# How a nanobody meets fox secreted Ly-6/uPAR domain-containing protein 2

## The starting design and how it sits

The target is secreted Ly-6/uPAR domain-containing protein 2 from the fox genus Vulpes, a member of a family of small, disulfide-rich proteins. The binder is a nanobody, a single antibody domain that reaches its target mainly through three loops, CDR1, CDR2 and CDR3. The structures here are predicted, and every verdict on binding is computed from the interfaces in them, not measured. Both chains are numbered sequentially from their first residue shown.

Target sequence: MRLLLGLLLAAALSLEPARALSCHQCKGFGGCLHPSTCPWGSNYCVSIATRVPFSVIDMPLVTKSCYSGCPDIATLGLGPHVSIVCCQFSLCNTD

Starting binder sequence: EVQLVESGGGVVQPGGSLRLSCVASRINVDMSIMAWYRQTPGNQRDWLATIIHAGITNYADSVKGRFTVSRDNAKNTVYLQMNSLRPEDTALYYCRDAFTNYWGQGTLVTVSS

This is the structural model for those sequences.
């Protein structure tokens, strides 16, 4: 009885809690940080950085969010001034 | 679920103009990469134009100078302004959010004499 109860308690304590992915969700020149819980079904934290051509602001505009996938930049006709970085653990989309 | 609804297609004479709309749900178009494609019968979808969060755009060579992609963040809508239309622009037009594998039903554009 005690050994079985101990095994059940140990198994319960070793269960990882189900967690929704958390990512930074924000927009800012040069970067930003704003922790937020992602909608269900999000698999990636993403950071999109772009330099605005002919801008007086010499910093990339950065957008961070939760997404269900990580797109291949080559299939979207995007130029070399755009970068996309994806990762799959909470709050990994830092500056 | 992400939903994208295209509208604004129709029949137009060569040299004419149309404005297509793509209303998005469950994503913010200003936080995403939005793109337009078209498909003719028996062919794969061709990429036409992309707009990203900074308002930066890029176009396929076949439509550059004739088509303009834009967005209205308050309406969560992406537009494709099509000018100087040609019969070869006849196709089913789709918008896409780059991060999902969702496509709308499309909106038909017919350019005929």
């Amino acid at each position: 009885m005690r050994l079985l109860l101990g095994l059940l308690l140990a198994a319960a304590l070793s269960l990882e809690p189900a967690r929704a992915l958390s990512c930074h969700q924000c927009k800012g020149f040069g970067g930003c940080l704003h922790p937020s819980t992602c909608p269900w079904g999000s698999n990636y934290c993403v950071s999109i950085a772009t330099r605005v051509p002919f801008s007086v602001i010499d910093m990339p505009l950065v957008t961070k969010s939760c997404y269900s996938g990580c797109p291949d930049i080559a299939t979207l006709g995007l130029g070399p001034h755009v970068s996309i970085v994806c990762c799959q653990f909470s709050l990994c989309n830092t500056d | 679920e992400v939903q994208l609804v295209e509208s604004g297609g129709g029949v137009v004479q060569p040299g004419g103009s149309l404005r297509l709309s793509c209303v998005a749900s469950r994503i913010n178009v200003d936080m995403s990469i939005m793109a337009w494609y078209r498909q003719t019968p028996g062919n794969q979808r061709d990429w036409l134009a992309t707009i990203i969060h900074a308002g930066i755009t890029n176009y396929a060579d076949s439509v550059k100078g004739r088509f303009t992609v834009s967005r209205d963040n308050a309406k969560n809508t992406v537009y494709l302004q099509m000018n100087s239309l040609r019969p070869e622009d006849t196709a089913l037009y789709y918008c896409r959010d780059a991060f999902t594998n969702y496509w709308g039903q499309g909106t038909l554009v017919t350019v005929s004499s």

In the starting model, CDR1 lies along one side of the site, where the binder's D30 forms a salt bridge with the target's K27 and M31 rests against K27 and T63. CDR2 crosses the middle: the binder's T50 hydrogen-bonds to the backbone of the target's L76, I52 touches T50, L78 and V82, and H53 reaches I48, L61 and T63. In CDR3, F99 fills an apolar patch around V46, I48, Y67 and P71. This design is the first incumbent, the one each new design must beat.

## CDR3 and the floor of CDR2

What happens if F99, near the tip of CDR3, becomes the smaller, non-aromatic isoleucine, F99I? This design is expected to be a weaker binder, and the incumbent stays. F99 touches the target's V46, I48, Y67 and P71, and its backbone hydrogen-bonds with S68 and G69. The model cannot place I99 with confidence, perhaps because isoleucine lacks the broad aromatic face that F99 lays on this patch.

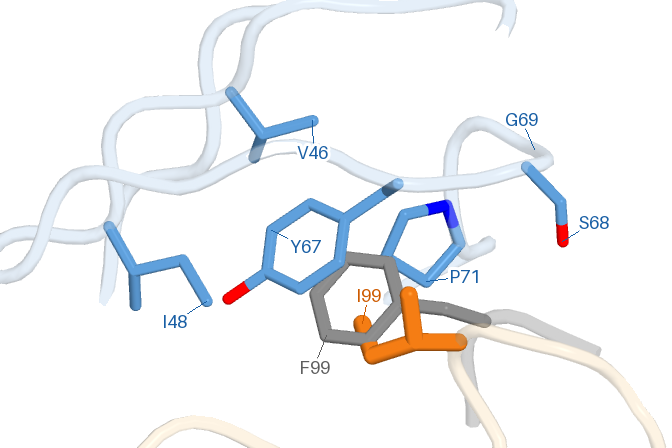
The F99I change, old side chain gray and new one orange, with the target's V46, I48, Y67, S68, G69 and P71 in blue. Dashes in these pictures mark polar contacts in a single prediction; the description keeps to bonds found in a majority of the models.

Would CDR2 do better with a negative charge in place of an oily side chain, I52D? This design is expected to be a stronger binder, and it becomes the incumbent. I52 touches the target's T50, L78 and V82; D52 gives up that apolar contact for a hydrogen bond to T50. The likely reason is polarity, since aspartate can pair with the threonine's hydroxyl and isoleucine cannot.

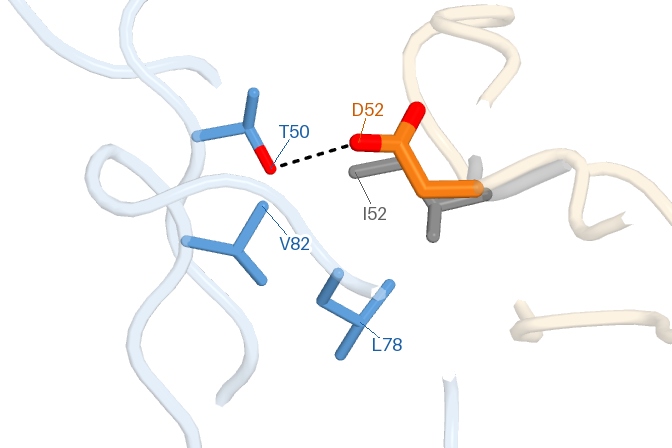
The I52D change beside the target's T50, L78 and V82.

## CDR1 and its neighbors

At the start of CDR1, can a tyrosine stand in for isoleucine, I27Y? This design is expected to be a weaker binder, so D52 stays in an otherwise unchanged incumbent. I27 rests against the target's Y67, while Y27 has no lasting contact with the target. One lost contact is thin evidence, and the cause stays open.

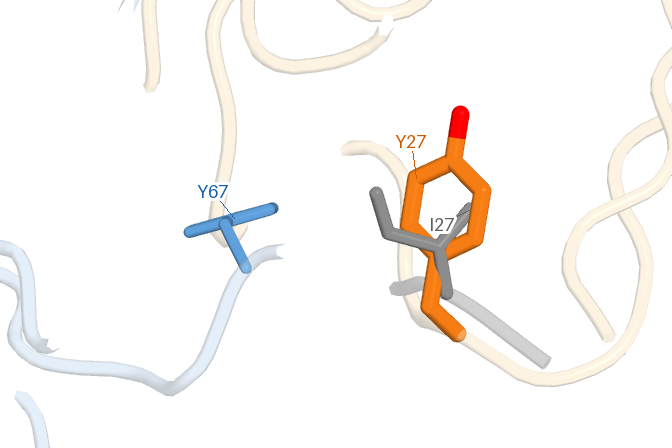
The I27Y change beside the target's Y67.

What if two CDR1 residues change to close relatives, D30E/I33L? The pair is expected to be a weaker binder, and the incumbent holds. D30 bonds to the target's K27 through its backbone; E30 makes a salt bridge with K27 instead. L33 keeps I33's contacts with I48, L78 and I84. Charge and oiliness both survive, so the extra length of glutamate may matter, but the two changes cannot be told apart.

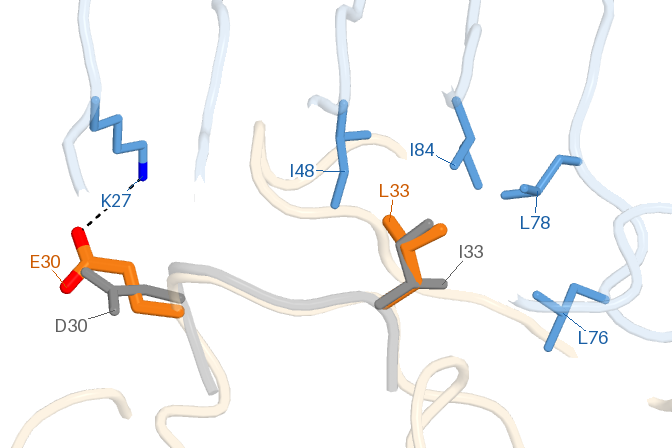
The D30E/I33L changes with the target's K27, I48, L76, L78 and I84.

Now take one change in CDR2 and one in CDR3, I56P/F99S: does the interface tolerate both? This design is expected to bind about as well as the incumbent, which therefore keeps I56 and F99. P56 trades contact with the target's P53 for T50 and V52. S99 gives up V46, I48, P71 and I84, keeping Y67 and backbone hydrogen bonds with S68, while D30 gains a salt bridge with K27. Those polar gains may offset the lost apolar contact.

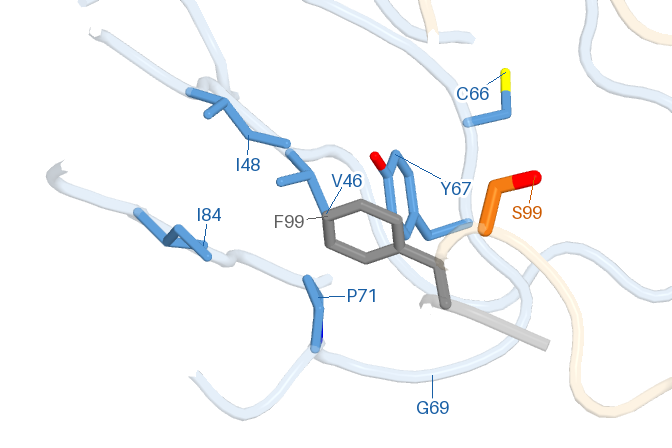
The F99S change with the target's V46, I48, C66, Y67, G69, P71 and I84.

Could a large aromatic ring in the middle of CDR1 find more to hold, S32Y? It is expected to be a weaker binder, and the incumbent remains. S32 lightly meets the target's Y67; Y32 adds contact with S65 and a hydrogen bond to the backbone of C66. Meanwhile I27 and M31 lose their links to Y67, and I33 loses I84. The ring's bulk probably costs its neighbors more than it earns.

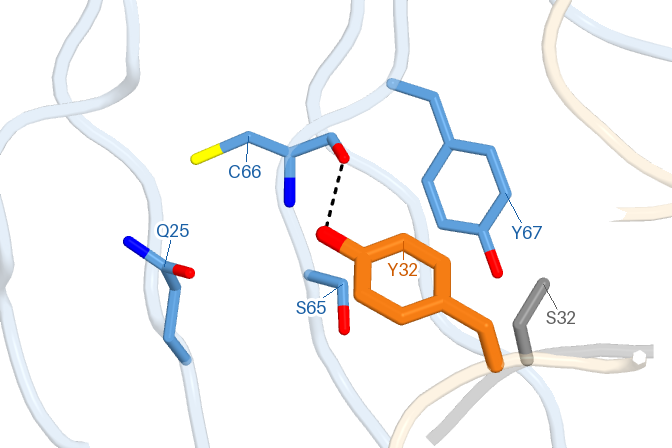
The S32Y change with the target's Q25, S65, C66 and Y67.

Does position 30 need its acid, or will an aromatic ring do, D30F? This design is expected to be a weaker binder, so D30 stays. F30 keeps the backbone hydrogen bond to the target's K27 and also lies against that lysine. What it lacks is a negative charge to set beside K27's positive one, which is the plainest explanation.

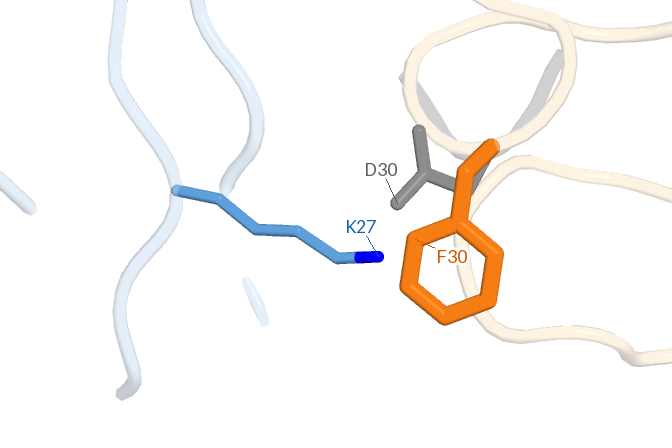
The D30F change beside the target's K27.

## The middle of CDR2

Moving to the first CDR2 contact, can a tyrosine replace the small threonine, T50Y? This design is expected to be a much weaker binder, and the incumbent is untouched. The binder's T50 hydrogen-bonds to the backbone of the target's L76. Y50 loses that bond, touching G77 and L78 and bonding to the backbone of G79 instead. The ring is probably too large for a spot that suits a compact side chain.

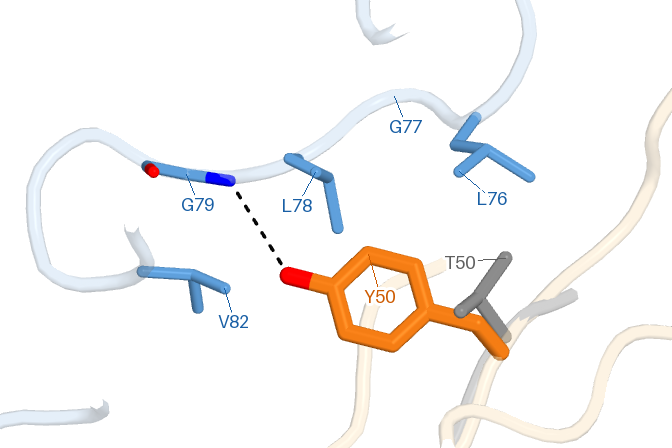
The T50Y change with the target's L76, G77, L78, G79 and V82.

What do an oily ring and a neutral amide do side by side, D52F/H53Q? Together they are expected to make a weaker binder, and the incumbent carries on. F52 reaches the target's L78 and V82 but loses D52's hydrogen bond to T50. Q53 keeps I48 and T63 and bonds to Y67, yet gives up H53's contacts with K27, A49, T50 and L61. Lost polar pairing may be part of the reason, though neither change can be blamed alone.

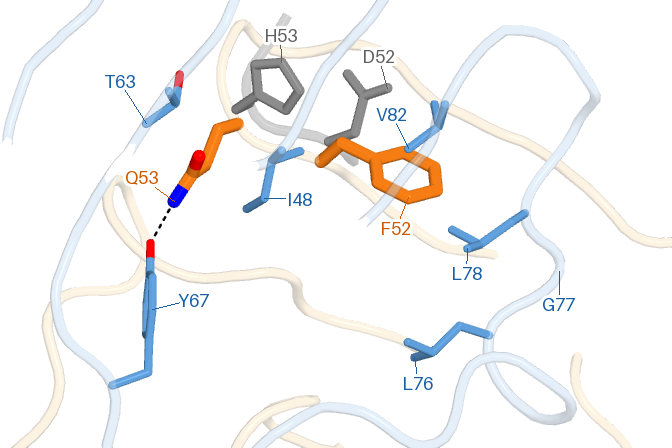
The D52F/H53Q changes with the target's I48, T63, Y67, L76, G77, L78 and V82.

Suppose CDR1 loses a little bulk while CDR2 gains a lot, I33V/I56W? This design is expected to be a weaker binder, so both isoleucines remain. V33 still meets the target's I48 and L78 but no longer I84. W56 keeps P53 and adds contact and a hydrogen bond with H81, while M31 comes away from K27. The large tryptophan may disturb its surroundings, but the contacts do not settle which change matters.

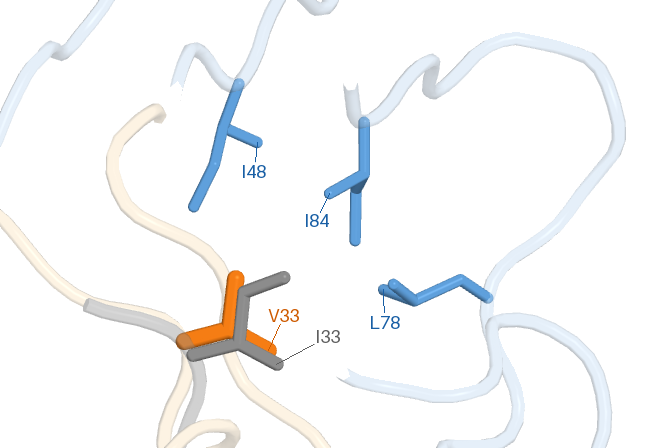
The I33V change with the target's I48, L78 and I84.

## CDR1 beside Y67 and K27

Would histidine, smaller than tyrosine but still a ring, suit position 32, S32H? This design is expected to be a much weaker binder, and S32 stays in the incumbent. H32 still lies against the target's Y67, as S32 does. Elsewhere, I27 loses Y67, I33 loses I84, and D52 loses its hydrogen bond to T50. Size is again a plausible cause, as serine leaves its neighbors more room.

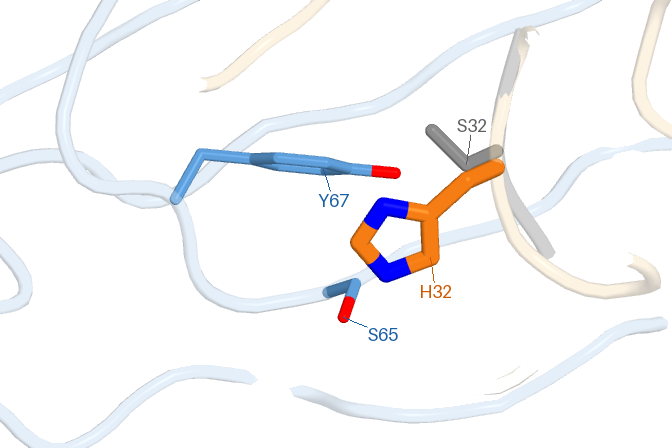
The S32H change with the target's S65 and Y67.

What if CDR1 takes a tyrosine while CDR3 is trimmed to glycine, M31Y/T100G? The pair is expected to be a weaker binder, and the incumbent stands. Y31 keeps all of M31's contacts, with the target's C26, K27, T63 and Y67, and G100 gains a backbone hydrogen bond to S68. However, D52 loses its bond to T50. That lost polar contact may count, but nothing here separates the two changes.

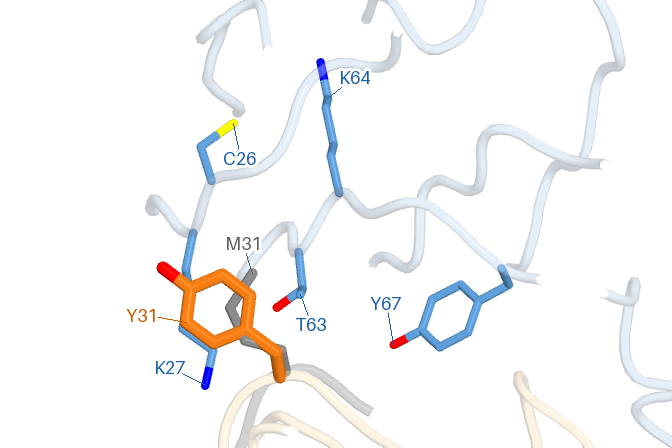
The M31Y change with the target's C26, K27, T63, K64 and Y67.

## Where the loops work together

Can two amides replace the threonine and the acid in CDR2, T50N/D52Q? They are expected to make a much weaker binder, so the incumbent keeps both residues. T50's bond to the backbone of the target's L76 and D52's bond to T50 disappear, and neither new side chain can be placed with confidence. Being polar is apparently not enough; the amide at 52 also lacks aspartate's charge.

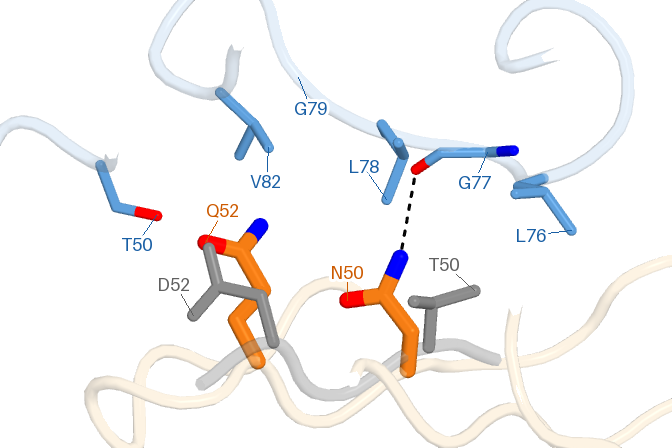
The T50N/D52Q changes with the target's T50, L76, G77, L78, G79 and V82.

How does the interface respond when apolar bulk is cut from two loops at once, I33V/F99S? This design is expected to be a much stronger binder, and it becomes the new incumbent. V33 only grazes the target's I48 and L78. S99 loses V46, I48, P71 and I84, but keeps Y67 and shares a backbone hydrogen bond with S68. D30 gains a salt bridge with K27, and H53 bonds to the backbone of I48. Smaller side chains may let these polar contacts form, but the credit belongs to the pair.

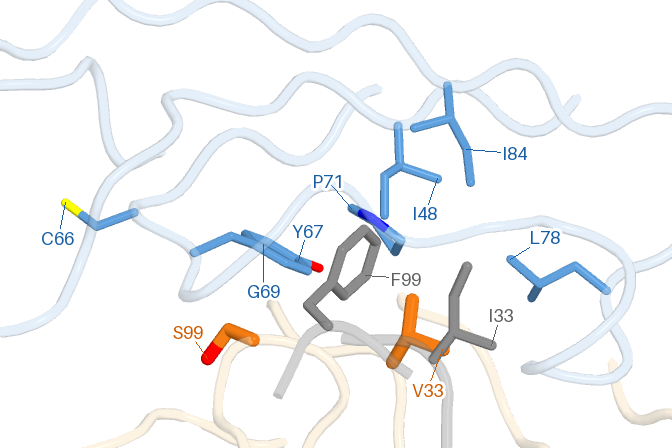
The I33V/F99S changes with the target's I48, C66, Y67, G69, P71, L78 and I84.

In this new setting, what does tyrosine do at position 31 by itself, M31Y? It is expected to be a weaker binder, and the incumbent keeps M31. Y31 has the same contacts as M31: the target's C26 and K27, plus a backbone hydrogen bond to T63. The contacts therefore do not explain the result.

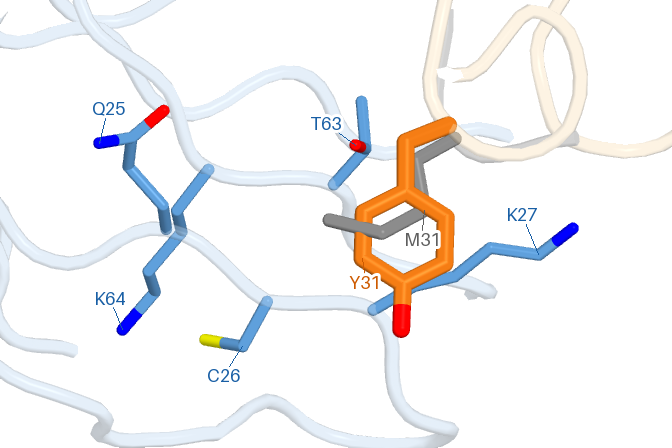
The M31Y change with the target's Q25, C26, K27, T63 and K64.

If the acid stays but both CDR2 side chains grow longer, does the site accept them, T50Q/D52E? This design is expected to be a much weaker binder, leaving the incumbent as it is. The bonds to the backbone of the target's L76 and to T50 are lost, and neither new side chain settles into a trusted position. Since E52 keeps the charge, added length is the likelier problem.

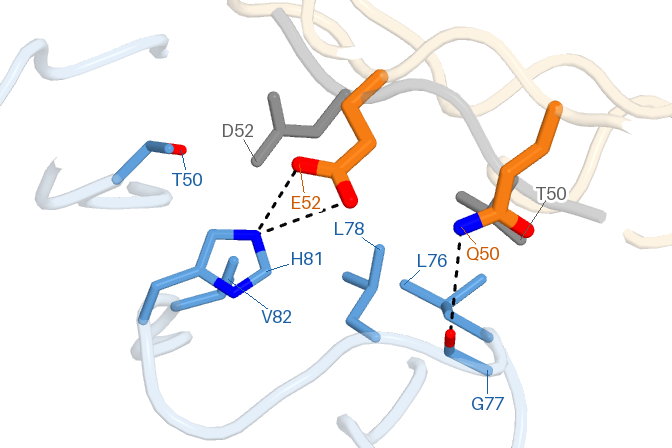
The T50Q/D52E changes with the target's T50, L76, G77, L78, H81 and V82.

Finally, can the serine near the tip of CDR3 become valine, S99V? This design is expected to be a much weaker binder, and the incumbent is kept. V99 still touches the target's Y67 and bonds with S68 through its backbone, but D30 loses its salt bridge with K27. Valine's lack of a polar group may matter, though the local contacts explain little.

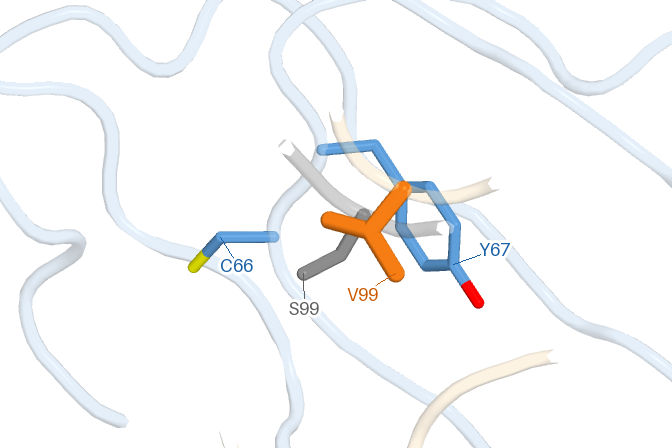
The S99V change with the target's C66 and Y67.

The overall best is thus the incumbent made by I33V/F99S on top of I52D, and it is expected to be a much stronger binder than the starting design.

Final binder sequence: EVQLVESGGGVVQPGGSLRLSCVASRINVDMSVMAWYRQTPGNQRDWLATIDHAGITNYADSVKGRFTVSRDNAKNTVYLQMNSLRPEDTALYYCRDASTNYWGQGTLVTVSS

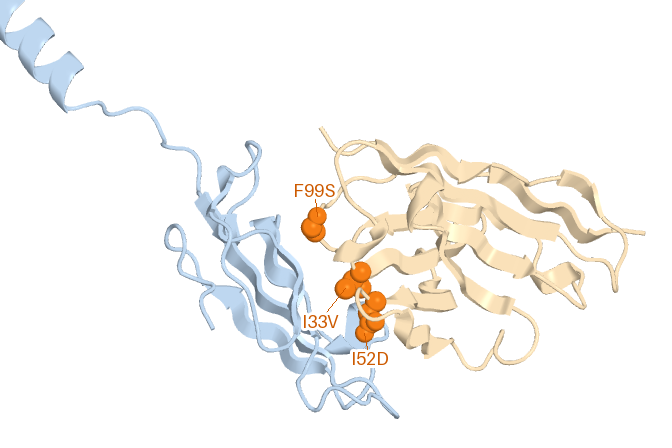
The whole final complex, target pale blue and binder pale orange, with the side chains that differ from the start as orange spheres.

## What this target wants from a binder

The predictions favor a compact, polar center in CDR2. Position 50 wants a small threonine to bond to the backbone of the target's L76; the larger tyrosine is much weaker by itself, and the amides fail alongside changes at 52. Position 52 favors aspartate, which pairs with the target's T50. Phenylalanine, glutamine and glutamate all do worse there, though always with a second change. H53 reaches K27, I48, L61 and T63 and is best kept, although its only replacement was also tested in a pair.

In CDR1, an acid at 30 suits the positive K27, and aspartate is the safer choice. Position 31 favors methionine over tyrosine, for reasons the contacts do not show. Position 32 favors small serine over aromatic rings. I27 is also better kept than changed to tyrosine, although its contact with Y67 is absent from the strongest design.

In CDR3, serine at 99 works well with valine at 33, and valine at 99 does not. How much each half of that pair contributes remains unknown. Above all, avoid adding bulk just to gain contacts: several larger side chains touch more of the target and are still predicted to bind less well.